A phenylalanine on an accessible strand stood out in this site on a heme-binding protein from Desulfovibrio, with helices to either side. Against it lay a minibinder of 79 residues. Every structure and outcome described here was computed, and none rests on a binding measurement.

Target sequence: MPAAALLRAAATLLNEAQGDGLAPVCLAVCNRDGQLGLFLRMDAAPVRLIAIAQAKAYTAARLGVSTADFARRLVRDGLTTGDFCDSGLTAMRGGVPLLRDGQVLLGLGISGRSTDADEALALRLRDLLTEELARAEGPQGETLA

Starting binder sequence: MSSSSSRITIFLTVPAEDADEILREARDIFKDEFGDGVEIRVFAIALDADGDAVEVKNNDGDVYDPDDDESDFAQAAAR

Backbone model:
């Protein structure tokens, strides 16, 4: 993942989040191994939101599913996060994976608003990153004729 | 004299050889997006070839400020 693509997508997302006048957010991006690649905090976002955004990104990266889907699995199967033997996991919505060729490329996490709003922002971030990756990898402005 | 300004604090992990360029790019990208109304602090967590953090650098020209509110996060992220 090119760092500049991450930074541009995150900047766009945070500008939209600042522009709507709602609560400030934290944003985290993990690689498929759950290692943090990017973290951003809007200043008014409470410090406790730092760990929450990171855990959402981590969970989406390691499990390859949204944290919303993970939460549904826990209810359906009668499990808790502890049953997965990984204290870094969260079932709090707002974590979303970015997949490429059916494999996890990134996990994305947003904290600071309602969990539905956090998930919507995470999905928006995924879409922005997908656009940036297509621009960086494909015939990005190079014309055939 | 903090009028309506907010601050965006950014941590990213990069290969050590890229850290200076990425700090400059991050500042430029966020300044282009937000203009002068938002203070941008960027910290690069520089990784060696084994993926181990060897340094944390900021966009103000020196090593990160250990008295920063996010200092515990910088240590955890560097781990």
């Amino acid at each position: 993942m090119p760092a500049a693509a991450l930074l541009r997508a995150a900047a766009t997302l945070l500008n939209e989040a600042q522009g709507d006048g709602l609560a400030p957010v934290c944003l985290a991006v993990c690689n498929r191994d759950g290692q943090l690649g990017l973290f951003l905090r809007m200043d008014a976002a409470p410090v406790r939101l730092i760990a929450i955004a990171q855990a959402k990104a981590y969970t989406a990266a390691r499990l390859g599913v949204s944290t919303a889907d993970f939460a549904r699995r826990l209810v359906r199967d009668g499990l808790t996060t502890g049953d997965f033997c990984d204290s870094g996991l969260t079932a709090m919505r707002g974590g979303v994976p970015l997949l490429r060729d059916g494999q996890v490329l990134l996990g994305l996490g947003i904290s600071g608003r309602s969990t539905d709003a956090d998930e919507a922002l995470a999905l928006r971030l995924r879409d922005l990153l997908t656009e940036e990756l297509a621009r960086a990898e494909g015939p990005q402005g190079e014309t055939l004729a | 004299m903090s009028s309506s300004s907010s601050r965006i604090t950014i941590f990213l992990t990069v290969p050590a050889e890229d850290a200076d360029e990425i700090l400059r790019e991050a500042r430029d990208i966020f300044k282009d997006e937000f203009g002068d109304g938002v203070e941008i602090r960027v910290f690069a967590i520089a990784l060696d070839a084994d993926g181990d953090a060897v340094e944390v650098k900021n966009n103000d020209g020196d090593v990160y400020d250990p008295d920063d509110d996010e200092s515990d996060f910088a240590q955890a992220a560097a781990r």

In the starting model, the binder's first strand, from Arg7 to Thr13, paired through backbone hydrogen bonds with target Gly37, Phe39, Arg41 and Asp43. Its first helix laid Ile22, Ala26, Ile29, Phe30, Glu33 and Phe34 along the target helix running from Ala3 to Gln18. From its second helix, Phe73 reached target Phe39 and Ile50. Each trial mutated the best design so far, called the template, and was judged against it.

In trial 1, Ser71Phe left the binder's predicted hold on the target tighter than that of the starting design. Neither side chain at this loop position kept steady contact with the target. Elsewhere, binder Leu12 gained packing against target Leu38, and binder Ala77 and Ala78 formed backbone hydrogen bonds to target Arg41. The benefit was probably indirect, perhaps through the placement of the second helix. This variant became the template.

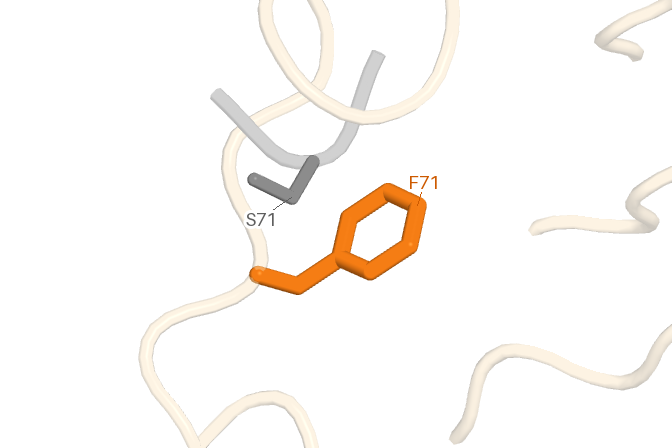
Ser71Phe, with the old binder overlaid on the new pose, the old side chain gray and the new orange; target residues, blue in close-ups, are too distant to appear here. Throughout, dashed lines are the polar contacts of just the one model drawn; the description keeps to bonds found in a majority of the models.

The modelled interaction between the target and the Phe73Leu variant of trial 2 was essentially unaffected. The ring had rested against target Leu36, Phe39 and Gln54, whereas leucine only grazed Leu36, Ile50 and Gln54. An aromatic ring therefore seemed dispensable here, though the template kept it.

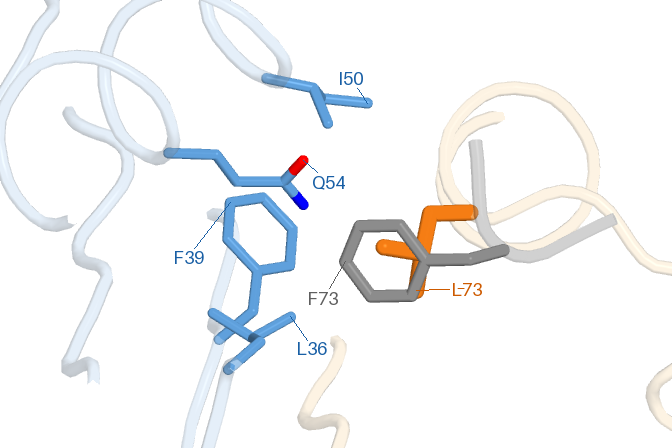
Phe73Leu among target Leu36, Phe39, Ile50 and Gln54.

Ile22Leu/Phe73Ala, in trial 3, produced looser predicted binding than the template. Binder Leu22 kept isoleucine's contact with target Ala3 but lost Leu7, while binder Ala73 met Ile50 in place of the ring's former partners. Both hydrogen bonds from the second helix to target Arg41 also disappeared. Thinner hydrophobic packing was a plausible cause, but either mutation could have been responsible.

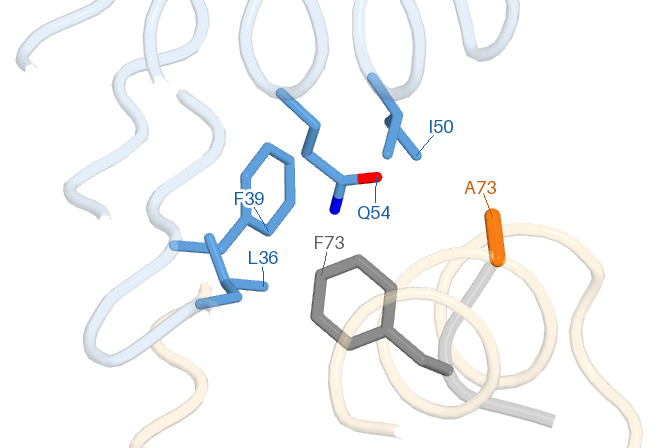
Phe73Ala with target Leu36, Phe39, Ile50 and Gln54.

Thr9Leu left the computed hold about as it was in trial 4. The backbone hydrogen bond with target Arg41 persisted, and leucine added packing against that residue. Strand pairing uses main-chain atoms, which probably explained the tolerance. The extra contact brought no clear advantage, and threonine stayed.

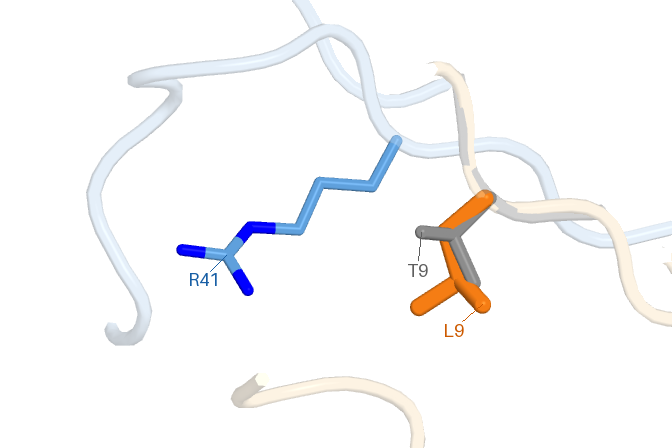
Thr9Leu beside target Arg41.

In trial 5, the predicted interaction with the Val14Phe variant suffered greatly. Neither residue at this binder strand position touched the target steadily. The second helix lost contacts with target Arg41 and Val47, although new bonds to Asp43 and Gln54 appeared. These changes did not explain so large a loss; the ring may have crowded the binder's own fold.

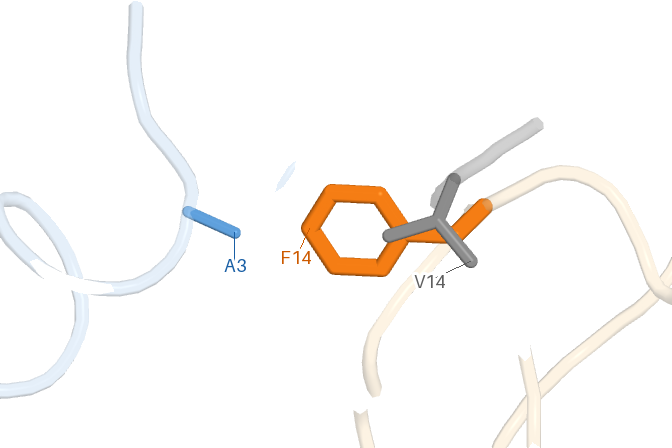
Val14Phe, shown with target Ala3.

Ile8Arg, in trial 6, produced looser modelled binding. Isoleucine had packed against target Leu14, but arginine merely brushed Gln18 and Asp43. The binder shifted, and its Arg7 and Thr9 lost their backbone pairing with target Asp43 and Arg41. A charged side chain apparently could not replace the hydrophobic contact that helped seat this end of the strand.

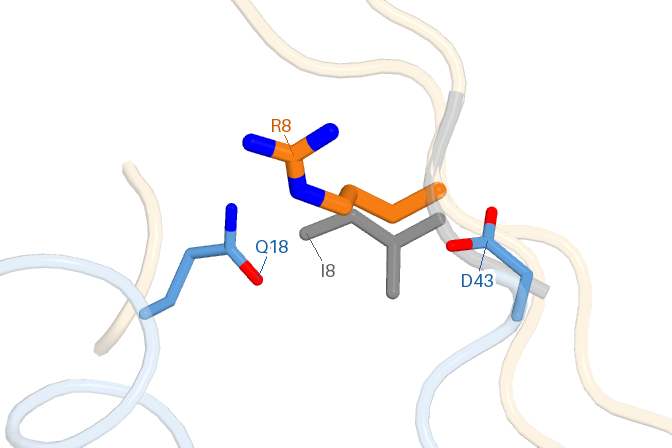
Ile8Arg near target Gln18 and Asp43, with the old binder overlaid on the new pose.

In trial 7, Ile29Trp left the predicted hold much looser. Isoleucine, on the binder's first helix, had fitted against target Ala4, Leu7 and Arg8. Tryptophan instead met Arg8 and Ala11, and neighbouring binder Phe30 lost target Ala10. The broad indole probably fitted poorly between the helices, despite being hydrophobic.

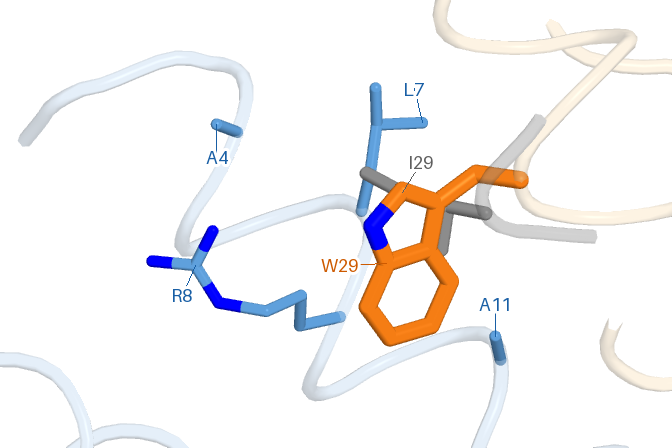
Ile29Trp against target Ala4, Leu7, Arg8 and Ala11.

The computed interaction with the Ala78Ser variant of trial 8 was largely unaffected, and the template was retained. Alanine, in the second helix, had touched target Val47 and made a backbone hydrogen bond to Arg41. Serine kept neither, and binder Ala77 also lost its bond to Arg41. These contacts thus appeared to contribute little, a reason for caution in blaming their loss elsewhere.

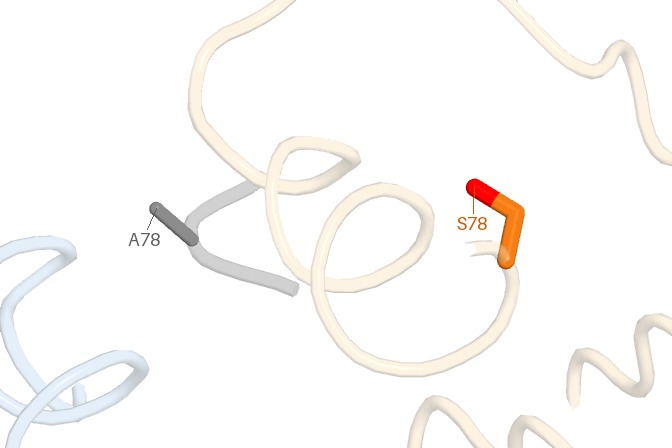
Ala78Ser, with the old binder overlaid on the new pose and no target residue near enough to draw.

Thr9Gly/Ala77Trp produced weaker predicted binding in trial 9. Glycine preserved the backbone pairing with target Arg41. Binder Ala77 had packed against target Phe39 and hydrogen-bonded to Arg41, whereas tryptophan only skimmed Arg41. Glycine may have made the strand too flexible, or tryptophan may have lacked room; the trial could not separate the two.

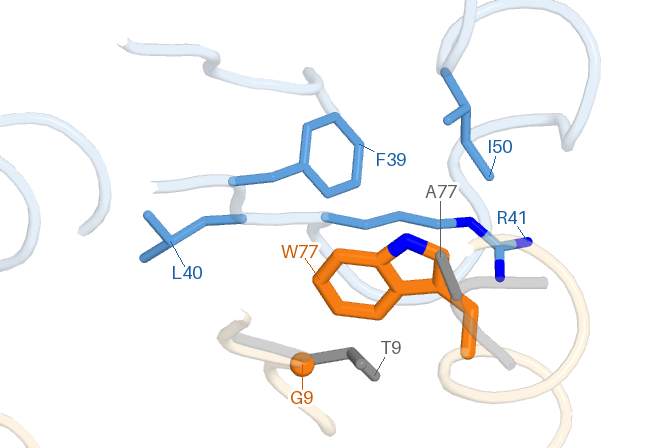
Thr9Gly/Ala77Trp with target Phe39, Leu40, Arg41 and Ile50.

In trial 10, Arg7Tyr/Ile29Asp loosened the modelled hold. Tyrosine retained arginine's backbone bond and packing with target Asp43. Aspartate, however, gave up isoleucine's contacts with target Ala4, Leu7 and Arg8, and binder Phe34 lost target Ala11. A short, charged side chain facing a largely hydrophobic patch was the likelier cause, although it was not tested alone.

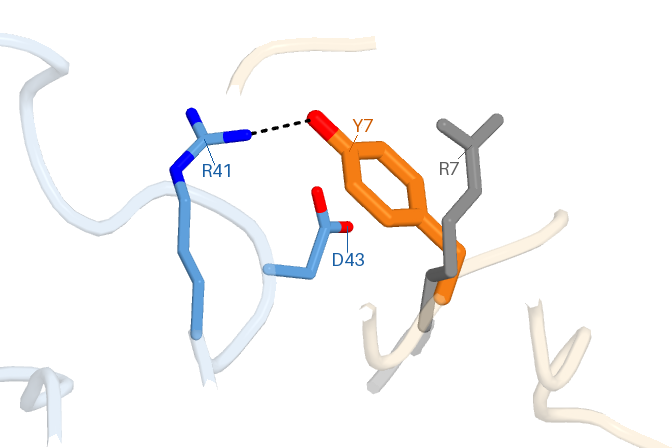
Arg7Tyr beside target Arg41 and Asp43.

The predicted interaction with the Phe11Tyr/Ile29Asn variant suffered severely in trial 11. Tyrosine paired with and packed against target Phe39, as phenylalanine had. Asparagine still reached target Leu7 and Arg8 but lost Ala4, while binder Phe34 parted from target Gln18. The result fitted a preference for isoleucine at binder position 29, without excluding a cost from tyrosine's hydroxyl.

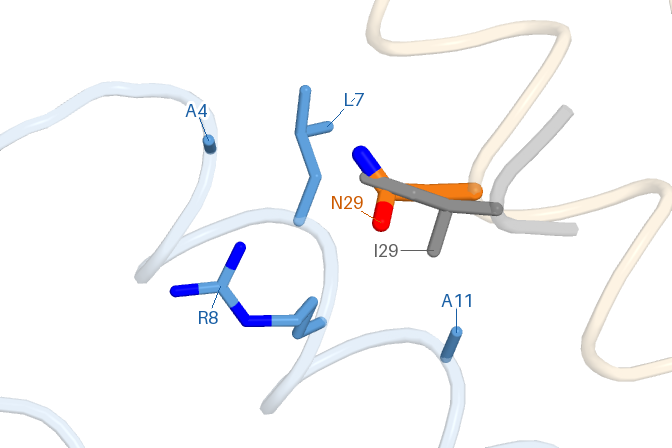
Ile29Asn with target Ala4, Leu7, Arg8 and Ala11.

Ile10Tyr, in trial 12, produced far looser computed binding. Isoleucine, midway along the binder strand, had rested on target Leu40. Tyrosine touched Leu14 as well, but the binder moved, and its Phe30 and Phe34 lost target Ala10 and Gln18, respectively. The ring seemed to act as a wedge, gaining a local contact at the expense of the surrounding fit.

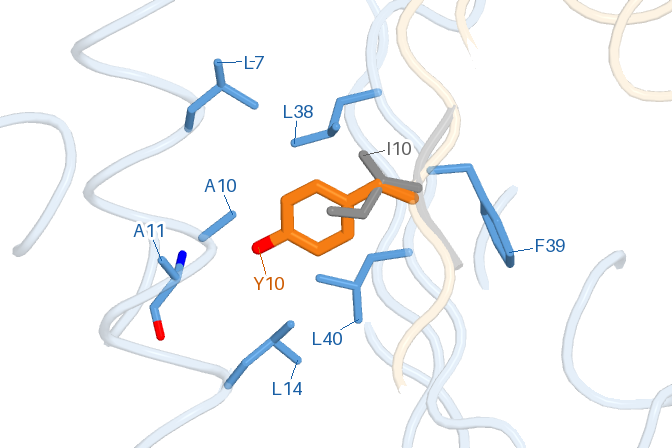
Ile10Tyr amid target Leu7, Ala10, Ala11, Leu14, Leu38, Phe39 and Leu40.

In trial 13, Ser3Asn left the predicted hold about the same and was not kept. Neither polar residue in this loop near the binder's amino terminus made lasting target contact. Interactions elsewhere were gained at target Asp43 and Ala4 and lost at Arg41 and Val47, with no evident net effect.

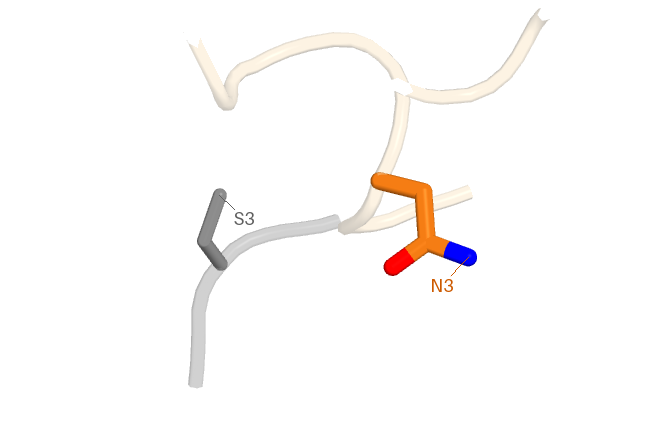
Ser3Asn, with the old binder overlaid on the new pose and no target residue within range.

The modelled interaction with the Phe30Trp/Phe34Ile variant of trial 14 suffered. On the binder's first helix, Trp30 kept target Ala10, Ala11 and Leu40 but traded Leu7 for Leu14. Binder Ile34 kept target Ala11 and Asn15 but no longer reached Leu14 or Gln18, and binder Glu33 lost its hydrogen bond to Asn15. The original phenylalanines probably matched this surface better, though their separate contributions remained unknown.

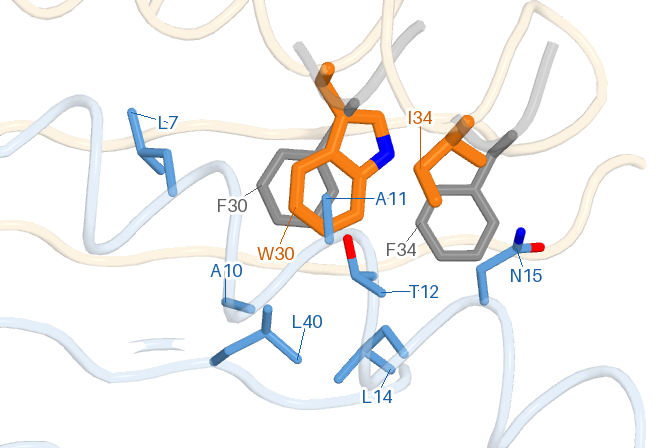
Phe30Trp/Phe34Ile facing target Leu7, Ala10, Ala11, Thr12, Leu14, Asn15 and Leu40.

Ile10Trp produced much weaker predicted binding in trial 15. Like tyrosine, tryptophan added target Leu14 to the existing Leu40 contact and displaced the binder. This time binder Ile8 lost Leu14, and the strand came unpaired from target Arg41 and Asp43. A similar result from two large rings suggested that space here was limited.

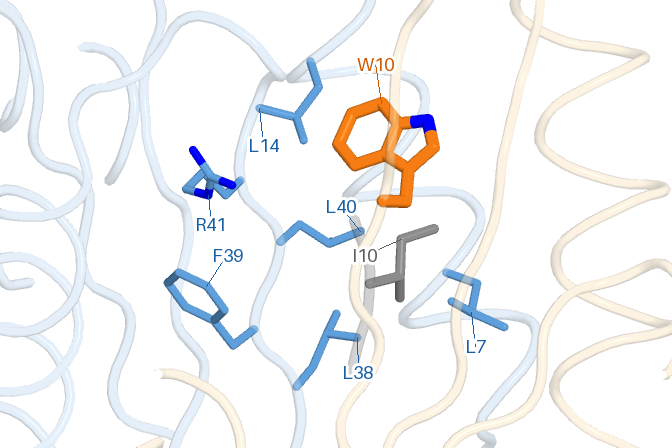
Ile10Trp amid target Leu7, Leu14, Leu38, Phe39, Leu40 and Arg41.

In trial 16, Phe11Val/Thr13Val tightened the computed hold. Binder Val11 preserved both the backbone bond and the packing with target Phe39. Binder Val13 gave up threonine's hydrogen bond to the backbone of target Leu36, but packed against Leu36 and Gly37 while staying paired with Gly37. Valine favors strand conformations, and replacing a hydroxyl with a methyl may have suited the nearby leucine. Neither mutation could be credited alone, and both entered the template.

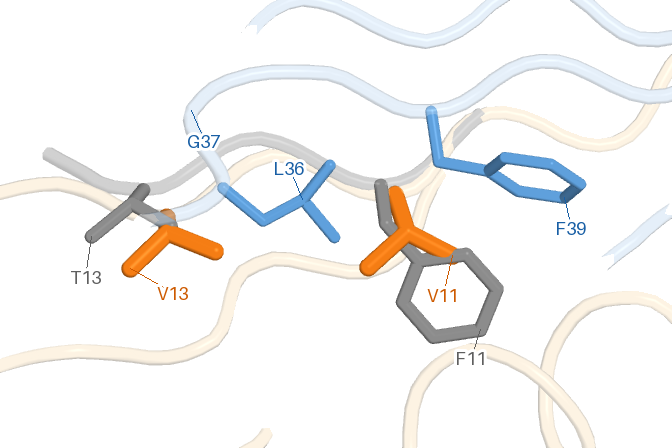
Phe11Val/Thr13Val along target Leu36, Gly37 and Phe39.

Against this new template, the predicted interaction with the Ile10Glu/Gln75Arg variant of trial 17 was about unchanged, so neither mutation was kept. Glutamate packed against target Leu40 as isoleucine had, while arginine lost glutamine's contact with target Ile50. Binder Arg7 and Thr9 gained polar bonds to target Asp43. Charge is usually costly in hydrophobic surroundings, but glutamate's slender, flexible chain may have fitted where rings could not, or the other changes may have compensated.

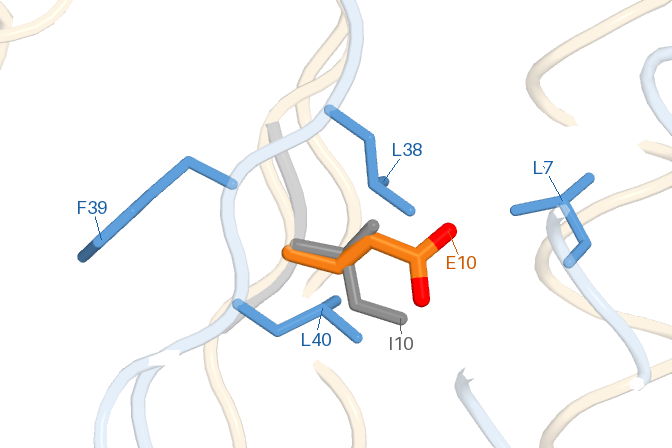
Ile10Glu with target Leu7, Leu38, Phe39 and Leu40.

Arg7Met/Ala26Ser, in trial 18, produced looser modelled binding. Methionine maintained the backbone bond and packing with target Asp43. On the binder's first helix, serine scarcely reached target Leu7, against which alanine had packed, and Phe30 lost target Ala10. A hydroxyl may have been unwelcome between the helices, although removing a positive charge beside Asp43 could also have mattered.

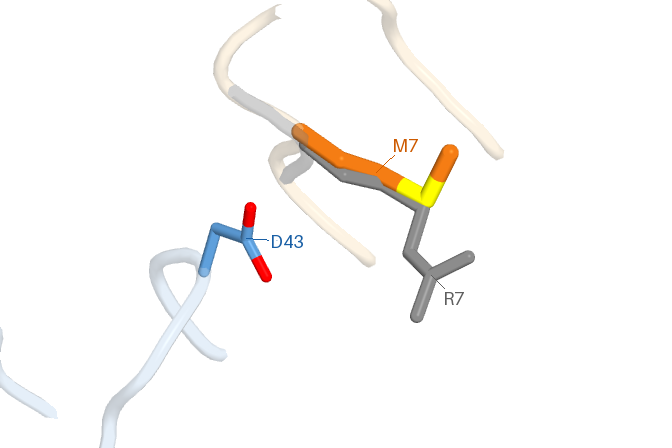
Arg7Met beside target Asp43.

In trial 19, Ile10Pro left the predicted hold far looser. Proline still touched target Leu40, and the changes elsewhere, including binder Phe30 losing target Ala10, seemed too modest to explain the result. Proline lacks a backbone amide hydrogen and restricts main-chain angles, so it probably strained the pairing strand.

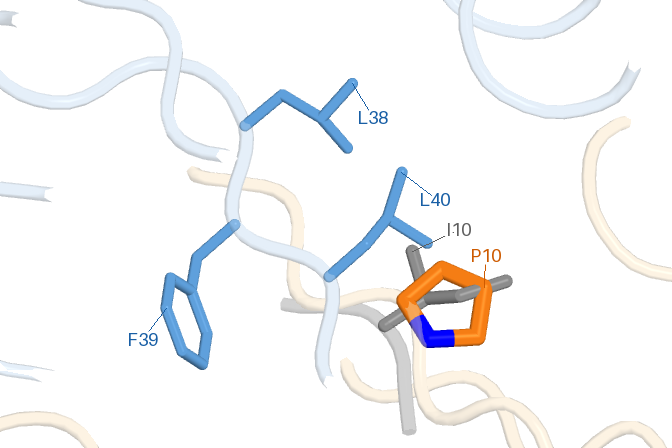
Ile10Pro next to target Leu38, Phe39 and Leu40.

The best design overall was that of trial 16, carrying Phe11Val/Thr13Val/Ser71Phe. It was predicted to bind far better than the starting design, and its interface was modelled with confidence.

Final binder sequence: MSSSSSRITIVLVVPAEDADEILREARDIFKDEFGDGVEIRVFAIALDADGDAVEVKNNDGDVYDPDDDEFDFAQAAAR

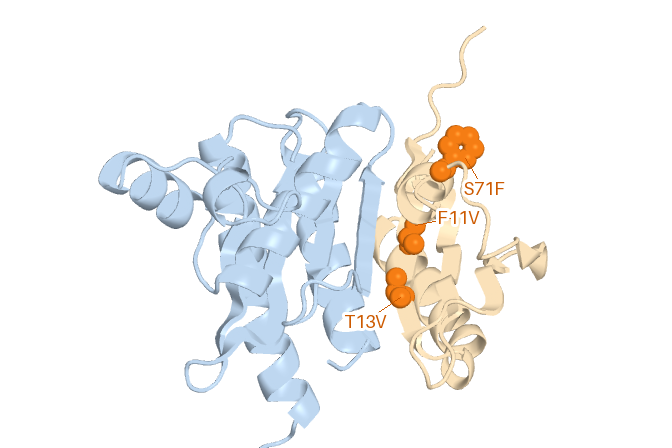
The final complex, with the target pale blue, the binder pale orange and the Phe11Val/Thr13Val/Ser71Phe side chains as orange spheres.

Taken together, the predictions favored a binder strand paired with the target from Gly37 to Asp43 and bearing compact hydrophobic side chains: Ile8 against target Leu14, Ile10 against Leu40, and the Val11 and Val13 pair against Phe39 and Leu36. They disfavored arginine at binder position 8 and large rings or proline at position 10, although glutamate was tolerated there in a double mutant. Phenylalanine at binder position 14 was also costly, even without steady target contact.

Along the target's first helix, the predictions favored binder Ala26 and Ile29 against Leu7, with binder Phe30 and Phe34 covering the surface around Ala11 and Leu14. Every variant that changed the size or polarity of these binder residues fared worse, though only Ile29Trp was tested alone. The binder's second helix was more forgiving, accepting leucine at 73 or serine at 78, while the preceding loop favored phenylalanine over serine at 71, apparently through an indirect effect on the fit.